The target is the transcription antitermination protein NusB from Saccharophagus degradans.

Target sequence: MKVSAAARGRARHFAMQALYQWEMSGNALHVIEAEFHTDNDMSKVDVEYFHEILHGVAAIKSTLDETFKPFLTGLRLDEIDPVSLAVLRQACYEFEKRVDVPYKVVINEAVNLAKKFGAADSHKFINGVLDKVALRVRKDEVEAMRTGRS

Starting minibinder sequence: MTRLQRLYRALERDPALFAPFRAFLEARGFRFFLFDDDDDDDDDDDPGSRSDRRTFRFYLLIYLVYLERRRRRR

Structure prediction before any mutation:
Amino acid sequence: MKVSAAARGRARHFAMQALYQWEMSGNALHVIEAEFHTDNDMSKVDVEYFHEILHGVAAIKSTLDETFKPFLTGLRLDEIDPVSLAVLRQACYEFEKRVDVPYKVVINEAVNLAKKFGAADSHKFINGVLDKVALRVRKDEVEAMRTGRS
Amino acid sequence: MTRLQRLYRALERDPALFAPFRAFLEARGFRFFLFDDDDDDDDDDDPGSRSDRRTFRFYLLIYLVYLERRRRRR
């Protein structure tokens, strides 16, 4: 049975929230994940994708941070609001580890997360950073889309 | 019961506790919205809805983390 785009979108929503809690609280990932299953109706969520993003991002956090860091235009990592930080980390994870997800989808979902959960105008910042990241880490895919060739 | 569930129930029981929560969100630029709580159908496959009450639960989480960090600074 294929997983719906909506179920995967919900997994992205919860994964971002869990990553925020992890960064801000210092609680163990498995405790945070268990609390999400207790606090939320996960029946329409791609829980496998939720688990993958949450643990995958945590496992390679420093690598992900180095991926987007050059494009922060003078901001330090500690100057980025924690919601935007979680969104950037999650999107970079998908760029690196989920090549089956088109780069435009990764960016669009990250912008949507920022619009829904972030402070005003943070989605513009997210979009700008991830456009530049995609040119670097998804170069061939980006070039194919720009020329209209597939 | 989780700490988030306790906070949520406290806000439900005592509307006076809601004002500091609202002020916290506004001061940080988070979009405030009123919950009218008679809408159970928002949990369908309705992507991108701004009326999604799951956003409210996340704002509670942000506030919970803030309160816990403030308490530790004292």

All structures here are predictions, and every binding outcome is inferred from them rather than measured.

## Mutant 1

Arg31Pro alters a binder loop that has no assignable contacts, since the starting design is not reliably placed on NusB. In the prediction, the substitution appears to have no effect on binding. Placement remains uncertain, and the starting design remains the parent sequence.

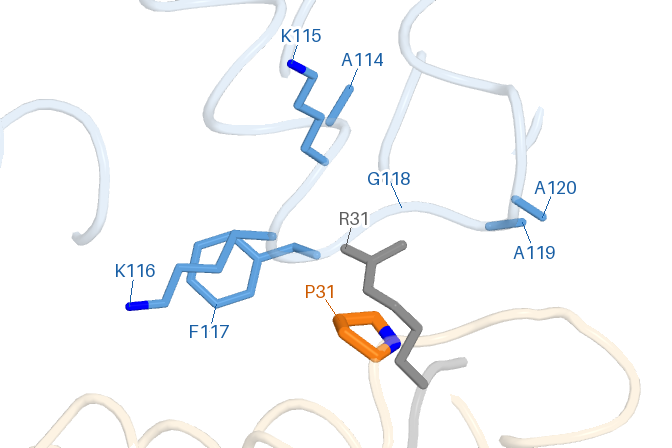
Arg31Pro is shown with target residues Ala114 to Ala120 (old side chain gray, new side chain orange, target blue). Each close-up shows one of several predicted models, with close polar atoms joined by dashes; the text follows the consensus of the predictions, so the two can differ.

## Mutant 2

Thr2Asn+Arg31Glu changes two binder loop residues, neither with a defined partner. The pair likely leaves predicted complex formation unaffected. No dependable interface emerges, and both substitutions are dropped.

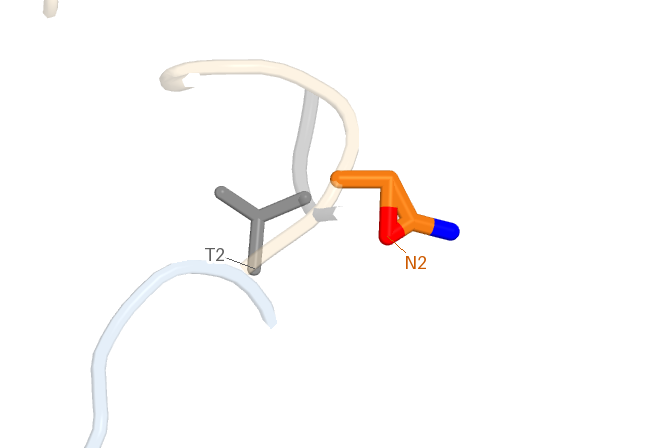
Thr2Asn is shown with the old binder overlaid on the new pose and no target residue near enough to draw.

## Mutant 3

Tyr59Gln replaces an aromatic residue in binder helix 3 whose contacts are unresolved. Were the binder to take on this substitution, the expected result would be essentially no change in binding. The complex stays poorly defined, and Tyr59 is retained.

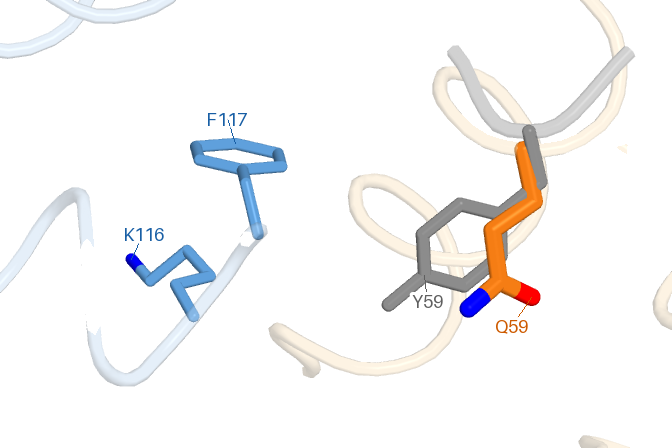
Tyr59Gln is shown with target Lys116 and Phe117.

## Mutant 4

Arg54Tyr+Arg57Lys replaces two helix 3 arginines, also without established contacts. The computed effect on binding is neutral. The mutant is as poorly placed as the parent sequence, which stands.

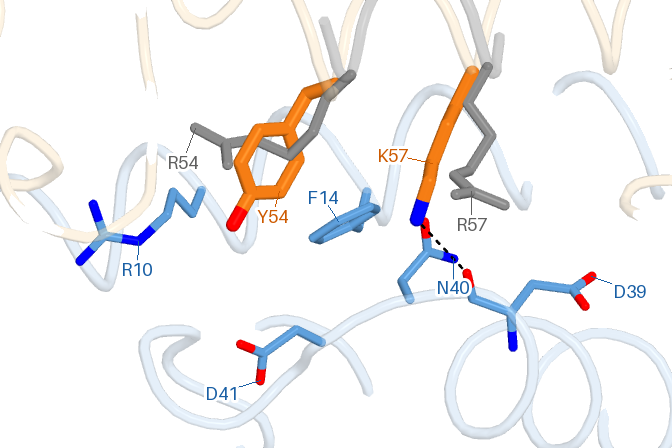
Arg54Tyr+Arg57Lys is shown with target Arg10, Phe14, Asp39, Asn40 and Asp41.

## Mutant 5

Asp14Asn+Arg31Pro+Arg57Lys changes two loop positions and one in helix 3, none with known partners. Basically, the combination moves predicted binding neither up nor down. There is still no reliable pose to interpret, and nothing is carried forward.

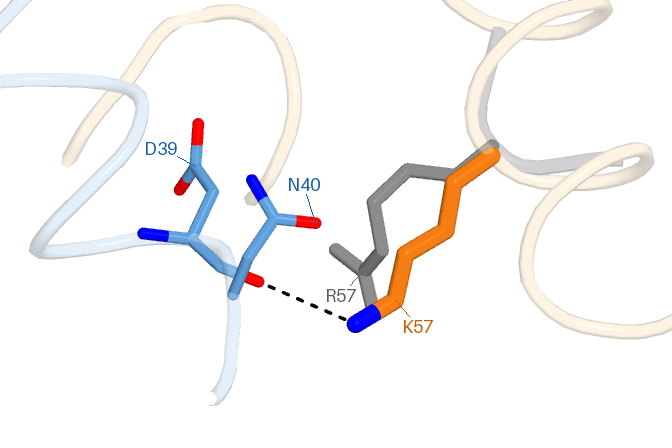
Arg57Lys is shown with target Asp39 and Asn40.

## Mutant 6

Arg54Glu reverses the charge of a helix 3 residue that has no defined contacts. It appears to improve predicted binding greatly, and this mutant becomes the parent sequence.

The binder now adopts a well-defined pose. Its Glu54 hydrogen-bonds to target His13 and Gln17, lies against His13, Lys116 and Phe117, and forms a salt bridge with Lys116. Arginine was probably repelled by that lysine, whereas a medium-sized polar side chain that accepts hydrogen bonds suits the site. Removing the positive charge seems insufficient by itself, since the bulkier tyrosine in mutant 4 brought no gain.

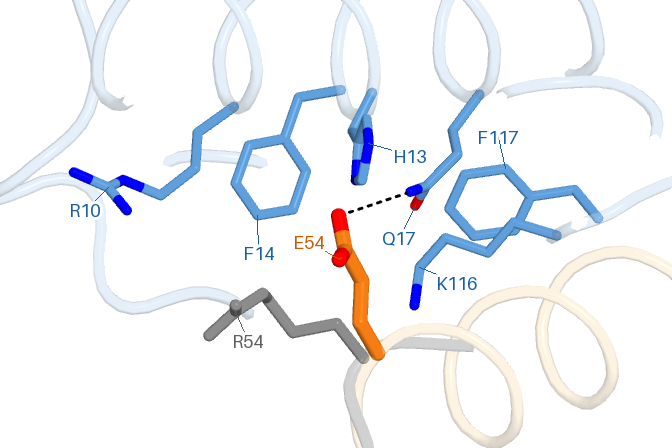
Arg54Glu is shown with target Arg10, His13, Phe14, Gln17, Lys116 and Phe117.

## Mutant 7

Ile62Met changes a helix 3 residue that rests against target Tyr20. The substitution likely favors complex formation in the model, and it is kept.

Methionine retains the contact with target Tyr20 and also reaches Val83. Its longer, unbranched side chain probably fits this hydrophobic patch better. The gain comes despite the loss of the hydrogen bond from binder Glu54 to target Gln17.

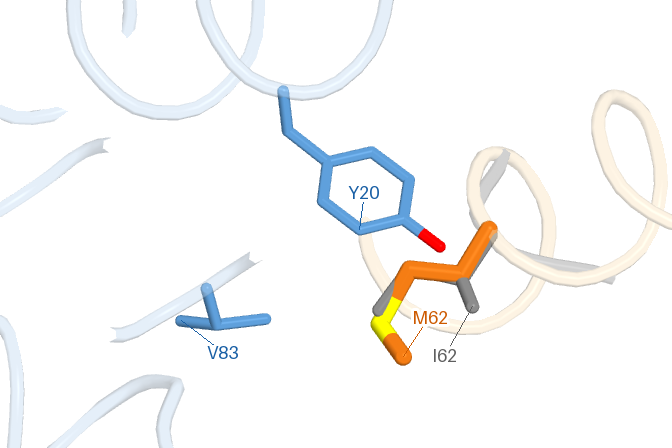
Ile62Met is shown with target Tyr20 and Val83.

## Mutant 8

Asp42Glu+Tyr59His+Arg72Ala alters a loop residue with no persistent contact and two helix 3 residues. Binder Tyr59 lies against target Phe117 and hydrogen-bonds to its backbone, while binder Arg72 grazes target Ser25 and Asn27. Were the binder to take on this set, the predicted result would be weaker binding, so the parent sequence stands.

None of the new residues holds a target contact. Backbone hydrogen bonds from target Ala120 to binder Gly29 and from target Lys116 to binder Thr55 disappear, although some contacts form elsewhere. Histidine may be too short to replace tyrosine, but its contribution is not isolated.

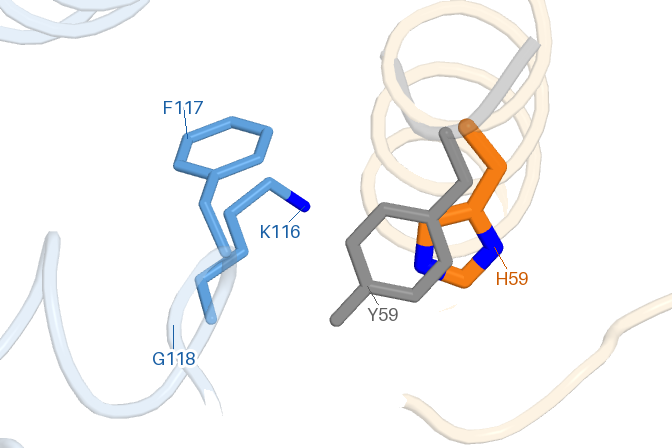
Tyr59His is shown with target Lys116, Phe117 and Gly118.

## Mutant 9

Asp52Leu+Arg57Lys+Tyr59Arg again replaces the tyrosine that engages target Phe117. Binder Asp52, in a loop, brushes target Lys116, and binder Arg57 hydrogen-bonds to target Asn40 and the Asp39 backbone. The effect on modelled binding is about neutral, and the set is not adopted.

Binder Leu52 makes no lasting contact, while Lys57 preserves the arginine's hydrogen bonds. Binder Arg59 loses the ring packing but keeps the bond to the target Phe117 backbone, which may explain why this mutant fares better than mutant 8. The bond between binder Gly29 and target Ala120 is lost here too, so its loss need not be costly.

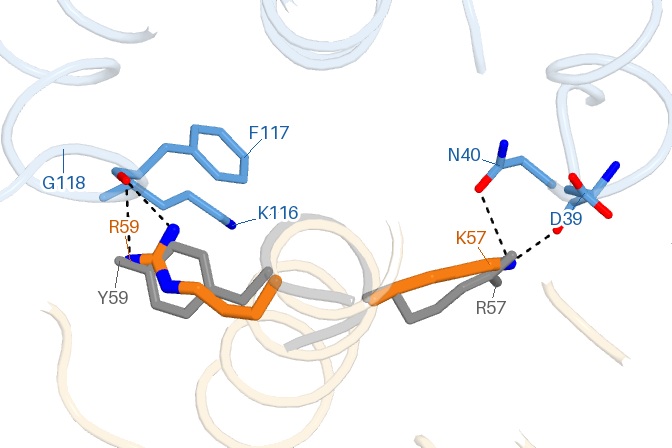
Arg57Lys+Tyr59Arg is shown with target Asp39, Asn40 and Lys116 to Gly118.

## Mutant 10

Thr55Val+Arg70Glu+Arg72Ala lies wholly in helix 3. Binder Thr55 hydrogen-bonds to the target Lys116 backbone, binder Arg70 has no stable partner, and binder Arg72 skims target Ser25 and Asn27. Basically, the set pushes predicted binding slightly upward, and it enters the parent sequence.

Val55 trades the hydrogen bond for packing against target Lys116 and Phe117, while the other new residues make no sustained contact. A nonpolar side chain may suit the lysine's aliphatic stem and the adjacent ring, though the binder's reduced positive charge could also contribute.

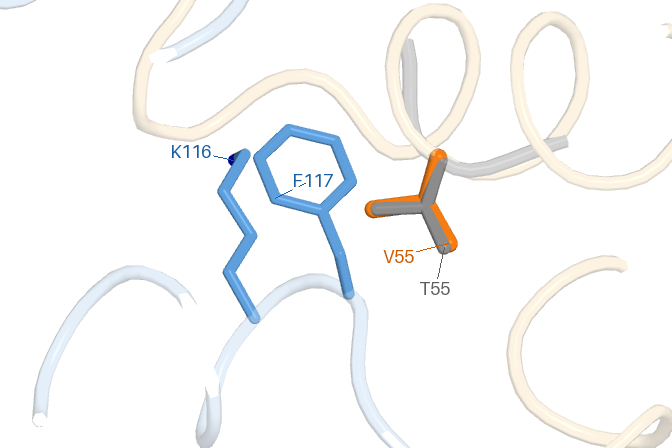
Thr55Val is shown with target Lys116 and Phe117.

## Mutant 11

Arg57Lys+Leu60Ile makes two conservative changes in helix 3. In the current parent sequence, Arg57 hydrogen-bonds only to target Asn40, and Leu60 has no regular target contact. The pair appears to improve computed binding slightly and is carried forward.

Lys57 bonds to both target Asn40 and the Asp39 backbone, while binder Ile60 stays off the interface. Binder Glu54 loses its hydrogen bond to target His13 and its packing with Phe117. The added backbone bond may help, but lysine is never tested alone and also occurs in neutral mutants.

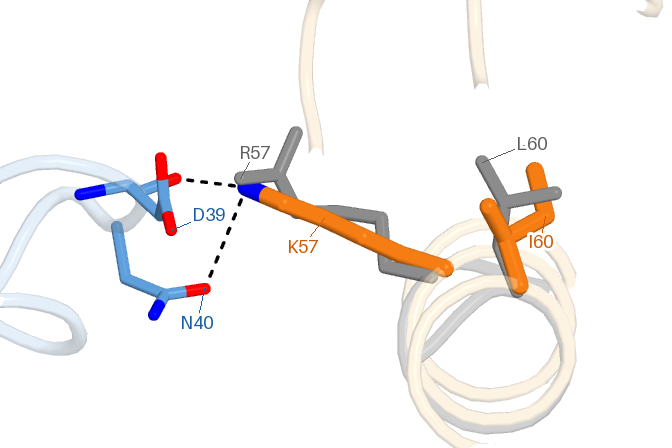
Arg57Lys+Leu60Ile is shown with target Asp39 and Asn40.

## Mutant 12

Pro20Ser+Ser51Arg+Arg71Ala changes helix 2, a loop and helix 3, respectively. Of these residues, only Ser51 has even a marginal contact, with target Lys116. The set likely favors predicted complex formation by a small margin, and it joins the parent sequence.

None of the new side chains engages NusB consistently, and binder Arg69 loses its hydrogen bond to the target Met24 backbone. The contacts do not explain the gain.

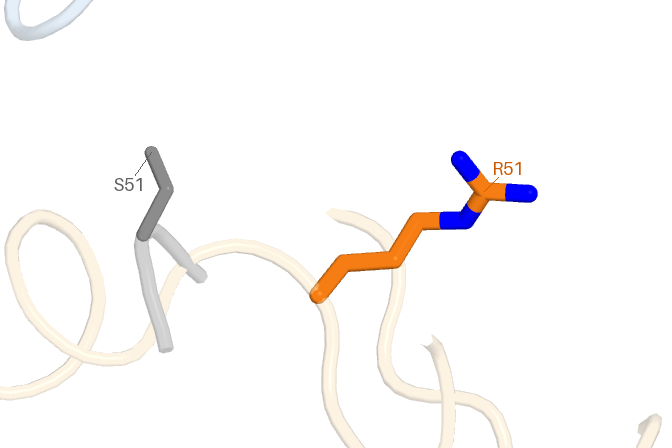
Ser51Arg is shown with the old binder overlaid on the new pose and no target residue within drawing range.

## Mutant 13

Arg3Tyr+Tyr59Lys replaces a helix 1 arginine that forms a salt bridge with target Glu35 and the helix 3 tyrosine bonded to the target Phe117 backbone. Were the binder to take on both, the expected result would be a large loss of binding. Neither is kept.

Both interactions vanish, as do the contacts of binder Thr2 and Leu4 with target Asp39 and the bond from binder Gly29 to target Ala120. Binder Arg50 also approaches the like-charged target Lys116. Disrupting two regions at once probably outweighs a new contact between binder Val65 and target Gln21, but the substitutions' shares cannot be separated.

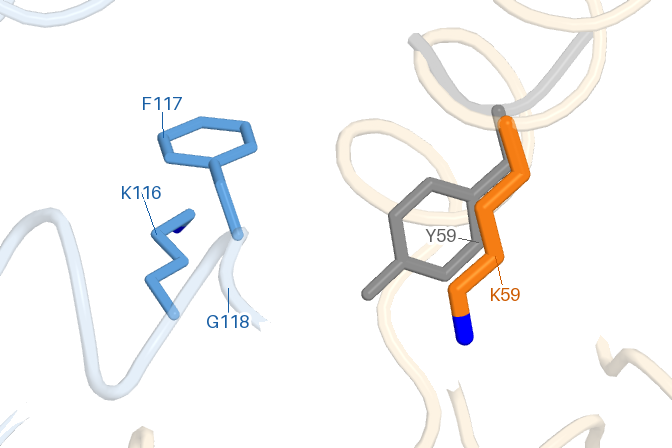
Tyr59Lys is shown with target Lys116, Phe117 and Gly118.

## Mutant 14

Glu12His+Phe30Tyr+Glu54Gln spans helix 1, a loop and helix 3. Binder Glu12 has no steady partner, while Phe30 sits against target Val83, Gly118 and Ala119. Binder Glu54 now hydrogen-bonds to target His13, packs with His13 and Phe117, and pairs with Lys116. The predicted effect on binding is roughly neutral, and the parent sequence is unchanged.

Binder Tyr30 keeps the packing and adds a hydrogen bond to target Asp81, while binder Gln54 only hydrogen-bonds to target Lys116. Binder Asp41 and Asp44 gain salt bridges with target Lys116 and Lys44, respectively, although binder Arg51 nears the positive charge of target Lys116. A neutral polar residue may suffice at position 54, or the gains may mask a loss there.

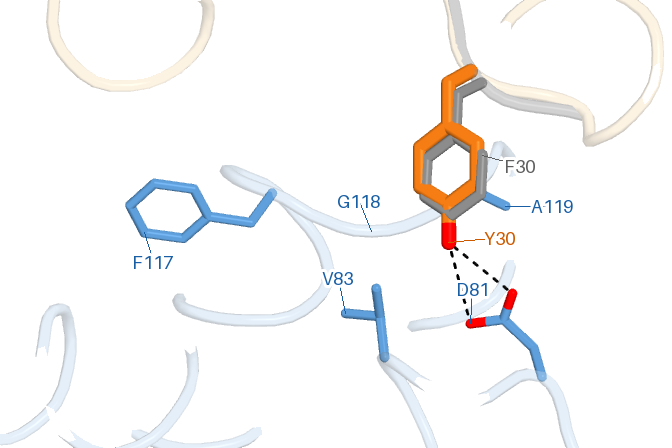
Phe30Tyr is shown with target Asp81, Val83 and Phe117 to Ala119.

## Final design and target preferences

The best design is mutant 12, which carries Pro20Ser+Ser51Arg+Arg54Glu+Thr55Val+Arg57Lys+Leu60Ile+Ile62Met+Arg70Glu+Arg71Ala+Arg72Ala. Its interface is confidently modelled, and its predicted binding far exceeds that of the starting design.

Final sequence: MTRLQRLYRALERDPALFASFRAFLEARGFRFFLFDDDDDDDDDDDPGSRRDREVFKFYILMYLVYLEREAARR

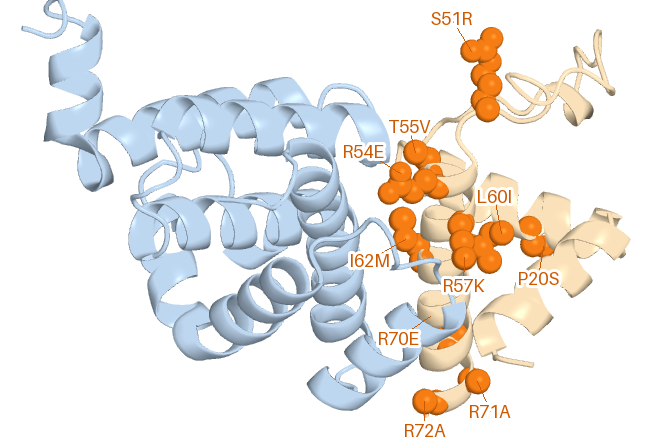
The final complex is shown with the target pale blue, the binder pale orange and the substituted side chains as orange spheres.

The predictions favor an interface built on binder helix 3. The best-supported choices are glutamate at position 54, facing target His13 and Lys116, and methionine at 62, spanning target Tyr20 and Val83. Nonpolar binder residues extend this surface, with Val55 on target Lys116 and Phe117. Binder Phe58 (on target Met16, Gln17, Tyr20, Val83 and Phe117), Leu61 (on target Phe36) and Val65 (on target Met24 and Ser25) add packing but were never varied.

Around this core, the models favor side chains that reach the target backbone: tyrosine, or possibly arginine, at 59 for target Phe117, and lysine or arginine at 57 for target Asp39. They also retain an aromatic residue at binder position 30 against target Val83, and binder Arg3 opposite target Glu35. The predictions argue against arginine at 54 and, less certainly because other substitutions accompanied them, against tyrosine at 54, histidine or lysine at 59, and removal of the positive charge at position 3.